# Mutational analysis of a minibinder against single-stranded DNA-binding protein

The binder covers a surface of β-strands and adjoining loops on single-stranded DNA-binding protein from Pseudomonadota, where arginines lie among aromatic and aliphatic side chains. The starting design is a 66-residue, three-helix minibinder that meets this surface mainly through helix 1.

Target sequence: MASVNKVIIVGNLGRDPEIRYMPSGDAIANIAVATSYKSKDRNTGEQKELTEWHRISFFGRLAEIVGQYLKKGSSVYVEGRLQTRKYTDKDGVEKYATDIIAEQMQMLGGRQGMGGDSMDDMGGGNSYENSAPSRPAPAPRPQPAPAPRPAPKPAPNFSDMDDDIPF

Starting binder sequence: SDAKEEAYIVAYQYYFFYLFNGGDDDLRFVKKNVLDELKDLSPEDYEEAKKEVEKMFKEFKEELNQ

Structure prediction before any mutation:
Amino acid sequence: MASVNKVIIVGNLGRDPEIRYMPSGDAIANIAVATSYKSKDRNTGEQKELTEWHRISFFGRLAEIVGQYLKKGSSVYVEGRLQTRKYTDKDGVEKYATDIIAEQMQMLGGRQGMGGDSMDDMGGGNSYENSAPSRPAPAPRPQPAPAPRPAPKPAPNFSDMDDDIPF
Amino acid sequence: SDAKEEAYIVAYQYYFFYLFNGGDDDLRFVKKNVLDELKDLSPEDYEEAKKEVEKMFKEFKEELNQ
């Protein structure tokens, strides 16, 4: 039976990518991409802007490219598929998290990710394709750690030294 | 070793989700959800995966304290 699970996203990163390595040496990366939709209220004529955030995961070579070249504000084109996961929150409520598993990525425009220098001679971006996360890659690459800056949330009372949480 | 890789994939995906939400959730419940997803492994594979998840979440706590 034929089926299609395909998503196309064009948008901007809301923060620097997260990249990690598995024991096999294969990379996994994640980005948060914002897309915006403008609509007009029929009664008032006011414009509304709605922002949707997309979680996009990358594996293998594509993940390494994401971690090396993308940063907060970068513009991207991504093709992938949806994957939905059920989880339980701290209140016992079942929730759903939907991710996009990337199959192809293209970097768009150099102006937004580069301070004041907007002349980009690359001709519309670089296109990269990830063939599958099923490929083991034994050769990890040395890479300077990016400085991930998640939203500032202090977690001081979880103490970095203990699995002995008093319950 | 397949259990070890599965543990890393699941734990990183949940940790990325936690970071995406600005760290609003309790990291201990994030770990609980990771372990719950891994429960379908054989008992031997689950114990191997659980050891890696515990190690990974210690490292996550260290990272967040920086």

All structures and effects described here come from computational prediction, not measurement. Each round mutates the incumbent, the best design so far, and is judged against it.

## 1. Y12H

Y12H, in helix 1, is predicted to impair binding and is discarded. The tyrosine rests against target R20 and I28 and hydrogen-bonds to the backbone of target Y21, whereas histidine retains only R20. The binder shifts, and its F16 loses target R20 and I28. The smaller, more polar ring probably covers this patch less well.

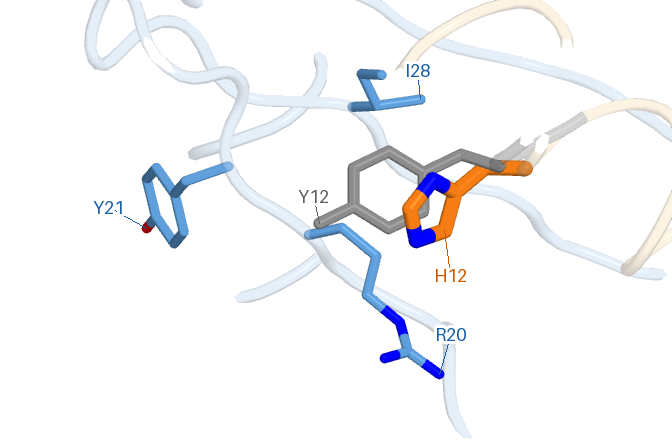
Y12H beside target R20, Y21 and I28, with the old side chain in gray, the new one in orange and target residues in blue. Dashes in these pictures mark polar contacts in a single prediction; the description keeps to bonds found in a majority of the models.

## 2. F20M

With F20M, also in helix 1, predicted binding is weaker, so the starting design stays. Phenylalanine touches target A32, W53 and R55, while methionine misses W53. The binder also moves, separating its Y14 from target Y87, and either loss could contribute.

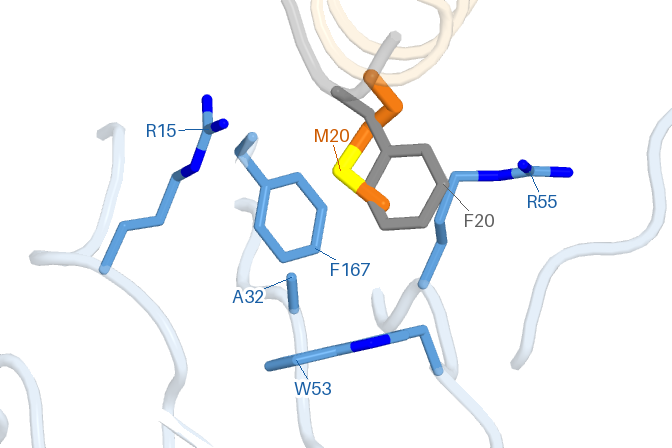
F20M with target R15, A32, W53, R55 and F167.

## 3. Y14F

The Y14F variant is a better predicted binder and becomes the incumbent. Either ring at this helix 1 position lies against target R85 and Y87, so the hydroxyl appears dispensable. The binder repositions, but the unchanged contacts do not explain the gain.

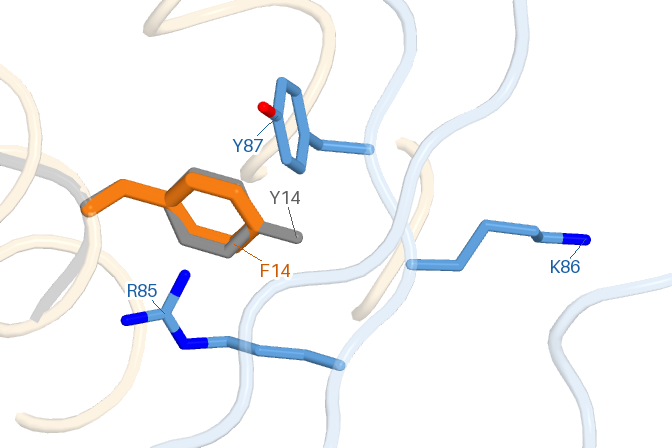
Y14F near target R85, K86 and Y87, with the old binder superimposed on the new pose.

## 4. D2S

D2S leaves predicted binding about the same and is not adopted in this round. Neither residue, at the start of helix 1, makes a lasting contact with the target. Elsewhere, binder Q13 gains a hydrogen bond to target R85, and binder F29 reaches target T88 and D89, without evident benefit.

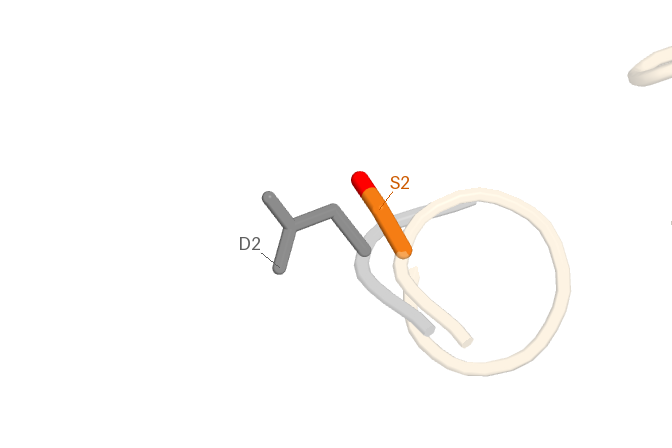
D2S, with no target residue near enough to draw.

## 5. Y12F/F29L

Y12F/F29L outperforms the incumbent in silico, and both mutations are carried forward. Binder F12 gives up the hydrogen bond to the target Y21 backbone but lies against target R20, Y21 and I28. In helix 2, L29 keeps the contact with target K90 and adds D89. As the binder resettles, its Q13 touches and hydrogen-bonds to target R85.

Neither mutation can be credited alone. Taken with Y12H, however, the result suggests that a hydrophobic six-membered ring matters more at position 12 than a hydrogen bond.

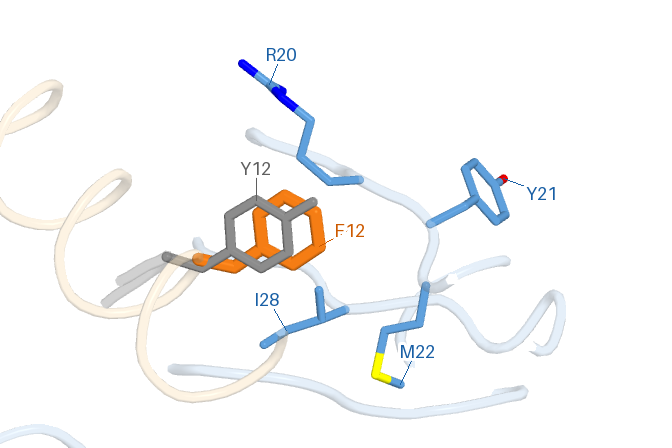
Y12F with target R20, Y21, M22 and I28.

## 6. Y8R/E37L

Y8R/E37L is expected to be a far weaker binder and is rejected. In the incumbent, Y8 in helix 1 sits against target M22 and P23, and E37 in helix 2 forms a salt bridge with target R85. The variant cannot be placed reliably on the target, so its contacts are unknown. Adding a positive charge and removing a negative one plausibly suits this arginine-rich surface poorly, but the two effects cannot be separated.

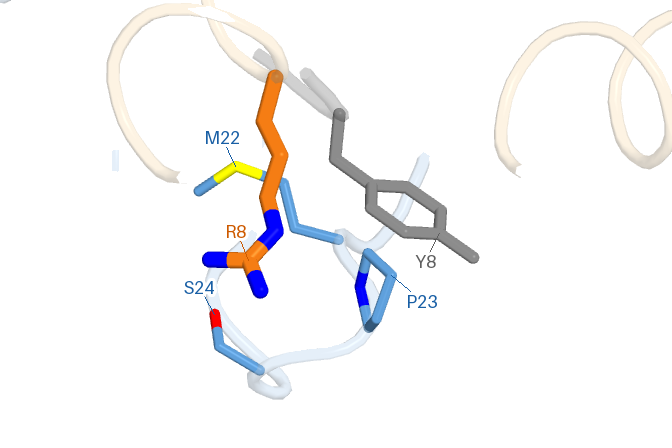
Y8R with target M22, P23 and S24.

## 7. N33I

N33I, in helix 2, performs on a par with the incumbent in silico and is not kept. Isoleucine preserves the contact with target Y87 but cannot reproduce the asparagine's hydrogen bond to the target T88 backbone. Changes elsewhere may compensate: binder E5 bonds to the target S24 backbone and binder Y8 reaches target R20 and I28, although other helix 1 contacts lapse.

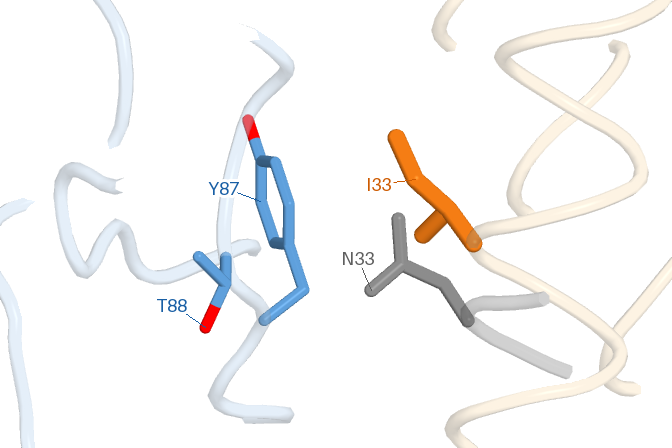
N33I beside target Y87 and T88.

## 8. D2S

D2S, now made in the Y12F/Y14F/F29L background, is predicted to improve binding and is retained. Position 2 still has no stable target partner, so the effect is presumably indirect. The binder shifts, bringing its E5 against target S24 and its Y8 against target R20 and I28, while its K4, F12 and Q13 lose packing with target P23, Y21 and R85, respectively.

Much the same rearrangement brings no gain in round 7, so these contacts do not settle the cause. The contrast with round 4 suggests that the effect depends on the surrounding sequence.

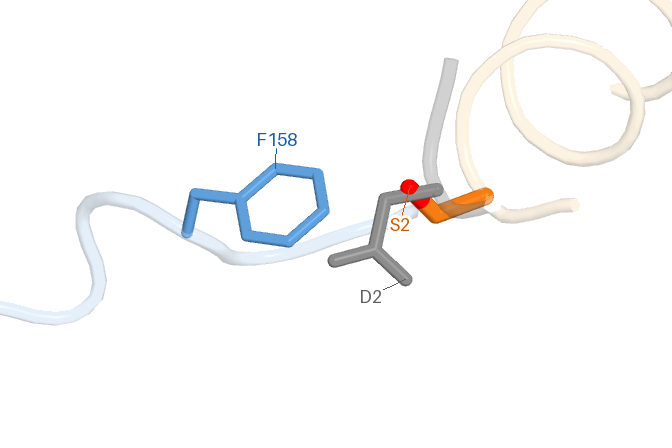
D2S with target F158.

## 9. E37Q

E37Q yields a poorer predicted binder, and the glutamate stays. Binder E37 lies along target R85 and pairs with its charge, whereas glutamine only grazes it. The binder also moves, and its E5 loses its hydrogen bond to target S24. Because glutamine is similar in size but neutral, the missing charge is the likely cause.

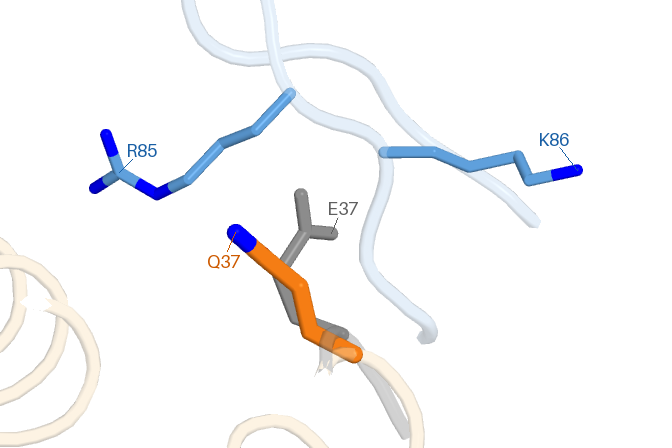
E37Q beside target R85 and K86.

## 10. F20V

Predicted binding is stronger with F20V, which joins the incumbent. The phenylalanine contacts target A32 and W53, while valine leaves both and meets target loop residue R15 as the binder shifts. Contact with W53 thus appears optional, and its loss alone is unlikely to explain round 2. A compact, branched side chain may permit a fit that phenylalanine and the long, flexible methionine do not, although methionine is tested in a different background.

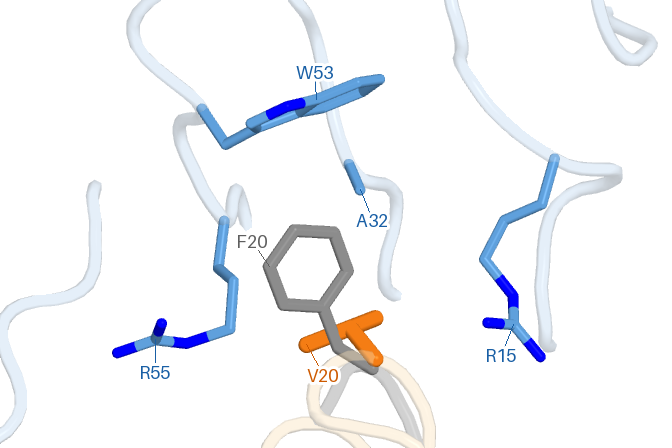
F20V with target R15, A32, W53 and R55.

## 11. Y8M/V20W

Y8M/V20W underperforms in silico by a wide margin and is dropped. Binder Y8 spans target R20, M22, P23 and I28, of which methionine keeps only P23. Binder W20 trades target R15 for A32, W53, H54 and R55. In the altered pose, binder Q13 loses a hydrogen bond to target S57, and binder F16 loses target R15 and I31. Reduced coverage at position 8, displacement of helix 1 by the bulky tryptophan, or both may be responsible.

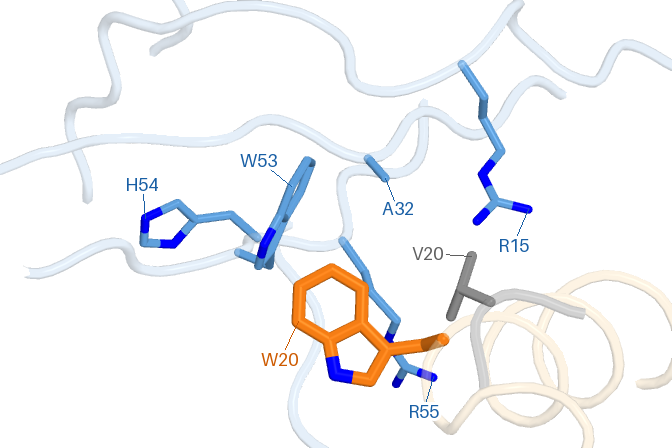
V20W with target R15, A32, W53, H54 and R55.

## 12. E5H/I9L

The helix 1 pair E5H/I9L is predicted to impair binding severely, and the incumbent stands. Histidine keeps target M22 and reaches F59, but forfeits the glutamate's packing and hydrogen bond with target S24. Leucine retains only target F59 from the M22, I28 and F59 patch that isoleucine covers. These losses apparently outweigh any relief of repulsion between binder E5 and target D26, though each mutation's share is unknown.

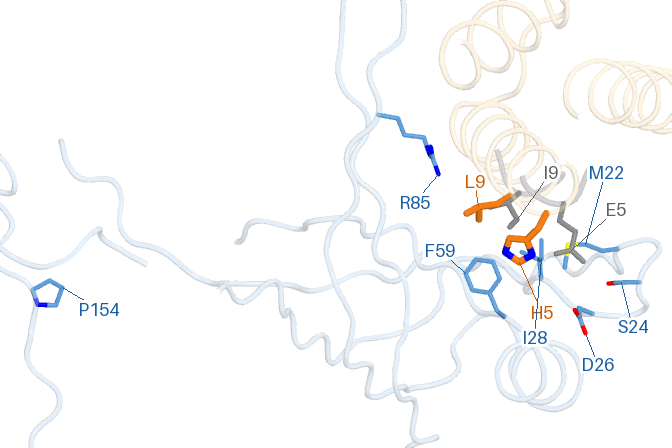
E5H/I9L with target M22, S24, D26, I28, F59, R85 and P154.

## 13. L38F

L38F makes no appreciable difference to predicted binding and is set aside. Neither side chain at this helix 2 position engages the target consistently. The binder shifts, so that its Y8 gains a hydrogen bond to the target Y21 backbone while its E37 loses packing against target R85, and such changes may cancel.

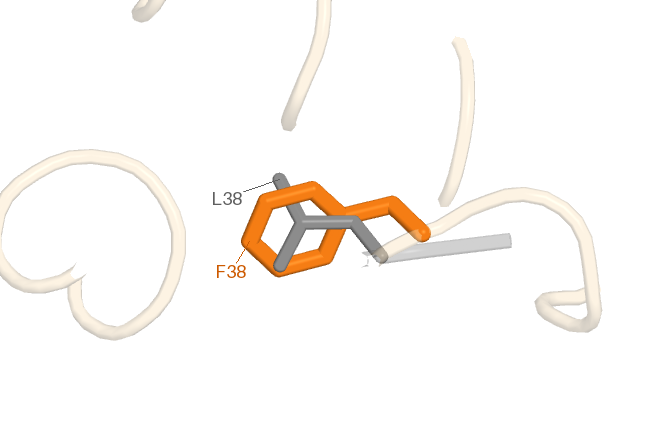
L38F, with no target residue within drawing range.

## 14. A3P

The A3P variant is expected to bind about as well as the incumbent and is not adopted. Position 3 has no persistent target contact before or after, although binder L19 now touches target E18. Proline usually disrupts helices, but is probably tolerated here because it falls in the first turn.

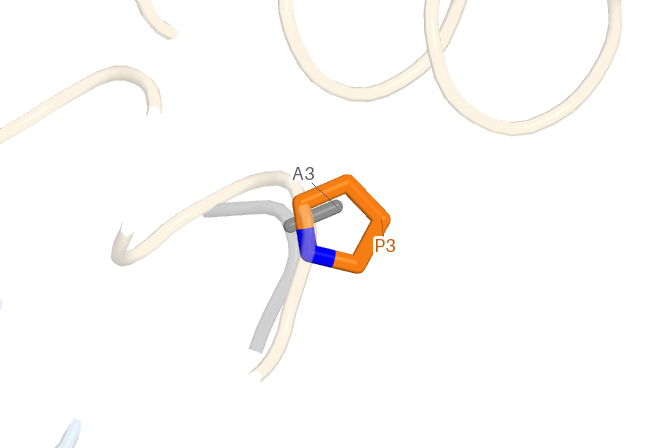
A3P, with no target residue close enough to show.

## 15. L29I

Predicted binding is essentially unchanged by L29I, so leucine remains. Isoleucine holds target K90 but loses D89, and binder L19 again picks up target E18. This site seems to accept either aliphatic shape.

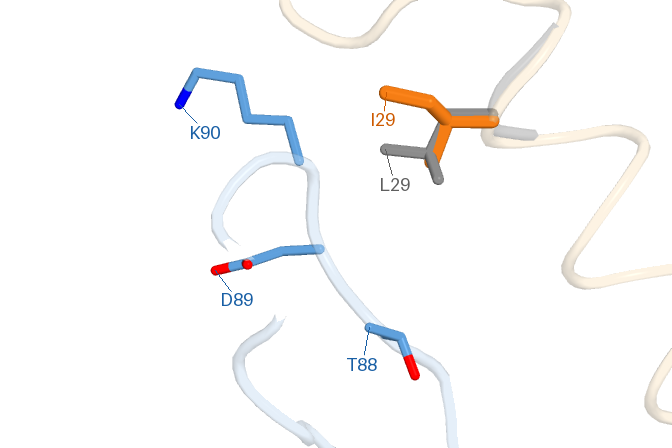
L29I beside target T88, D89 and K90.

## 16. E37D

E37D gives a comparable predicted binder and is not carried forward. The shorter aspartate no longer lies along target R85, but the salt bridge survives as the binder adjusts. Set against E37Q, this suggests that charge matters more here than side-chain length.

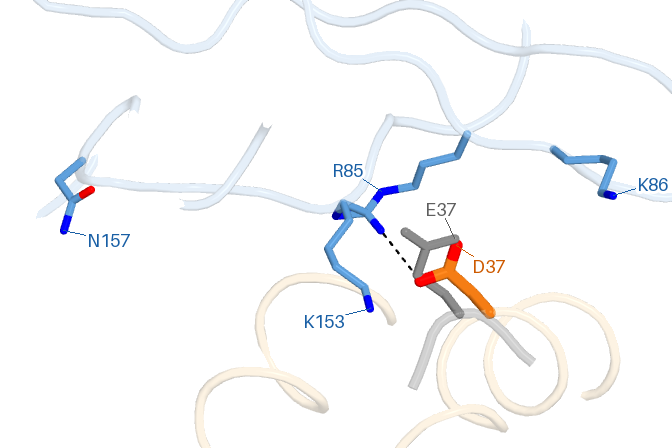
E37D with target R85, K86, K153 and N157.

## Final design and target preferences

The best design carries D2S/Y12F/Y14F/F20V/F29L. It is a far better predicted binder than the starting design, and its interface is modelled with confidence.

Final binder sequence: SSAKEEAYIVAFQFYFFYLVNGGDDDLRLVKKNVLDELKDLSPEDYEEAKKEVEKMFKEFKEELNQ

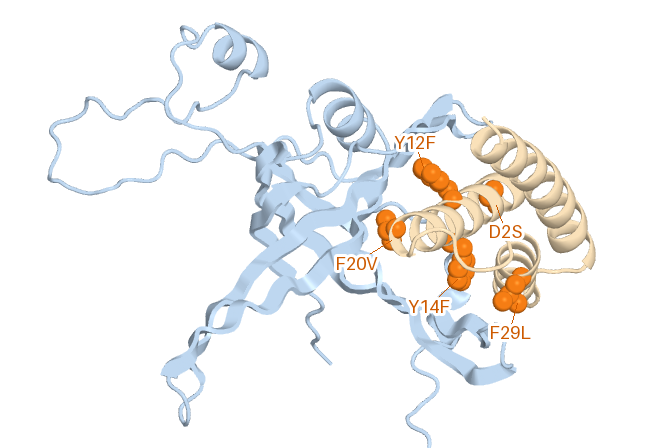
The final complex, with the target in pale blue, the binder in pale orange and side chains that differ from the start as orange spheres.

The predictions favor a largely hydrophobic helix 1 face. Binder Y8, I9 and F12 together cover target R20, M22, I28 and F59, and phenylalanine is preferred to tyrosine at position 14, against target R85 and Y87. Compact valine is the best residue tried at position 20. Binder F16 and F17 extend the aromatic face around target R55, and binder Q13 hydrogen-bonds to target S57 and R85, though these positions are untested.

Acidic side chains complement the target's arginines: binder position 37 favors glutamate or aspartate opposite target R85, and the untested binder E63 pairs with target R20. Binder position 29 accepts leucine or isoleucine, position 33 accepts asparagine or isoleucine, and serine at position 2 helps in only one of two backgrounds.

The predictions disfavor histidine at binder position 12, methionine at 20 and loss of charge at 37. On the less specific evidence of paired mutations, they also argue against replacing the aromatic Y8, placing tryptophan at 20, or disturbing E5 and I9 where they meet target S24 and M22.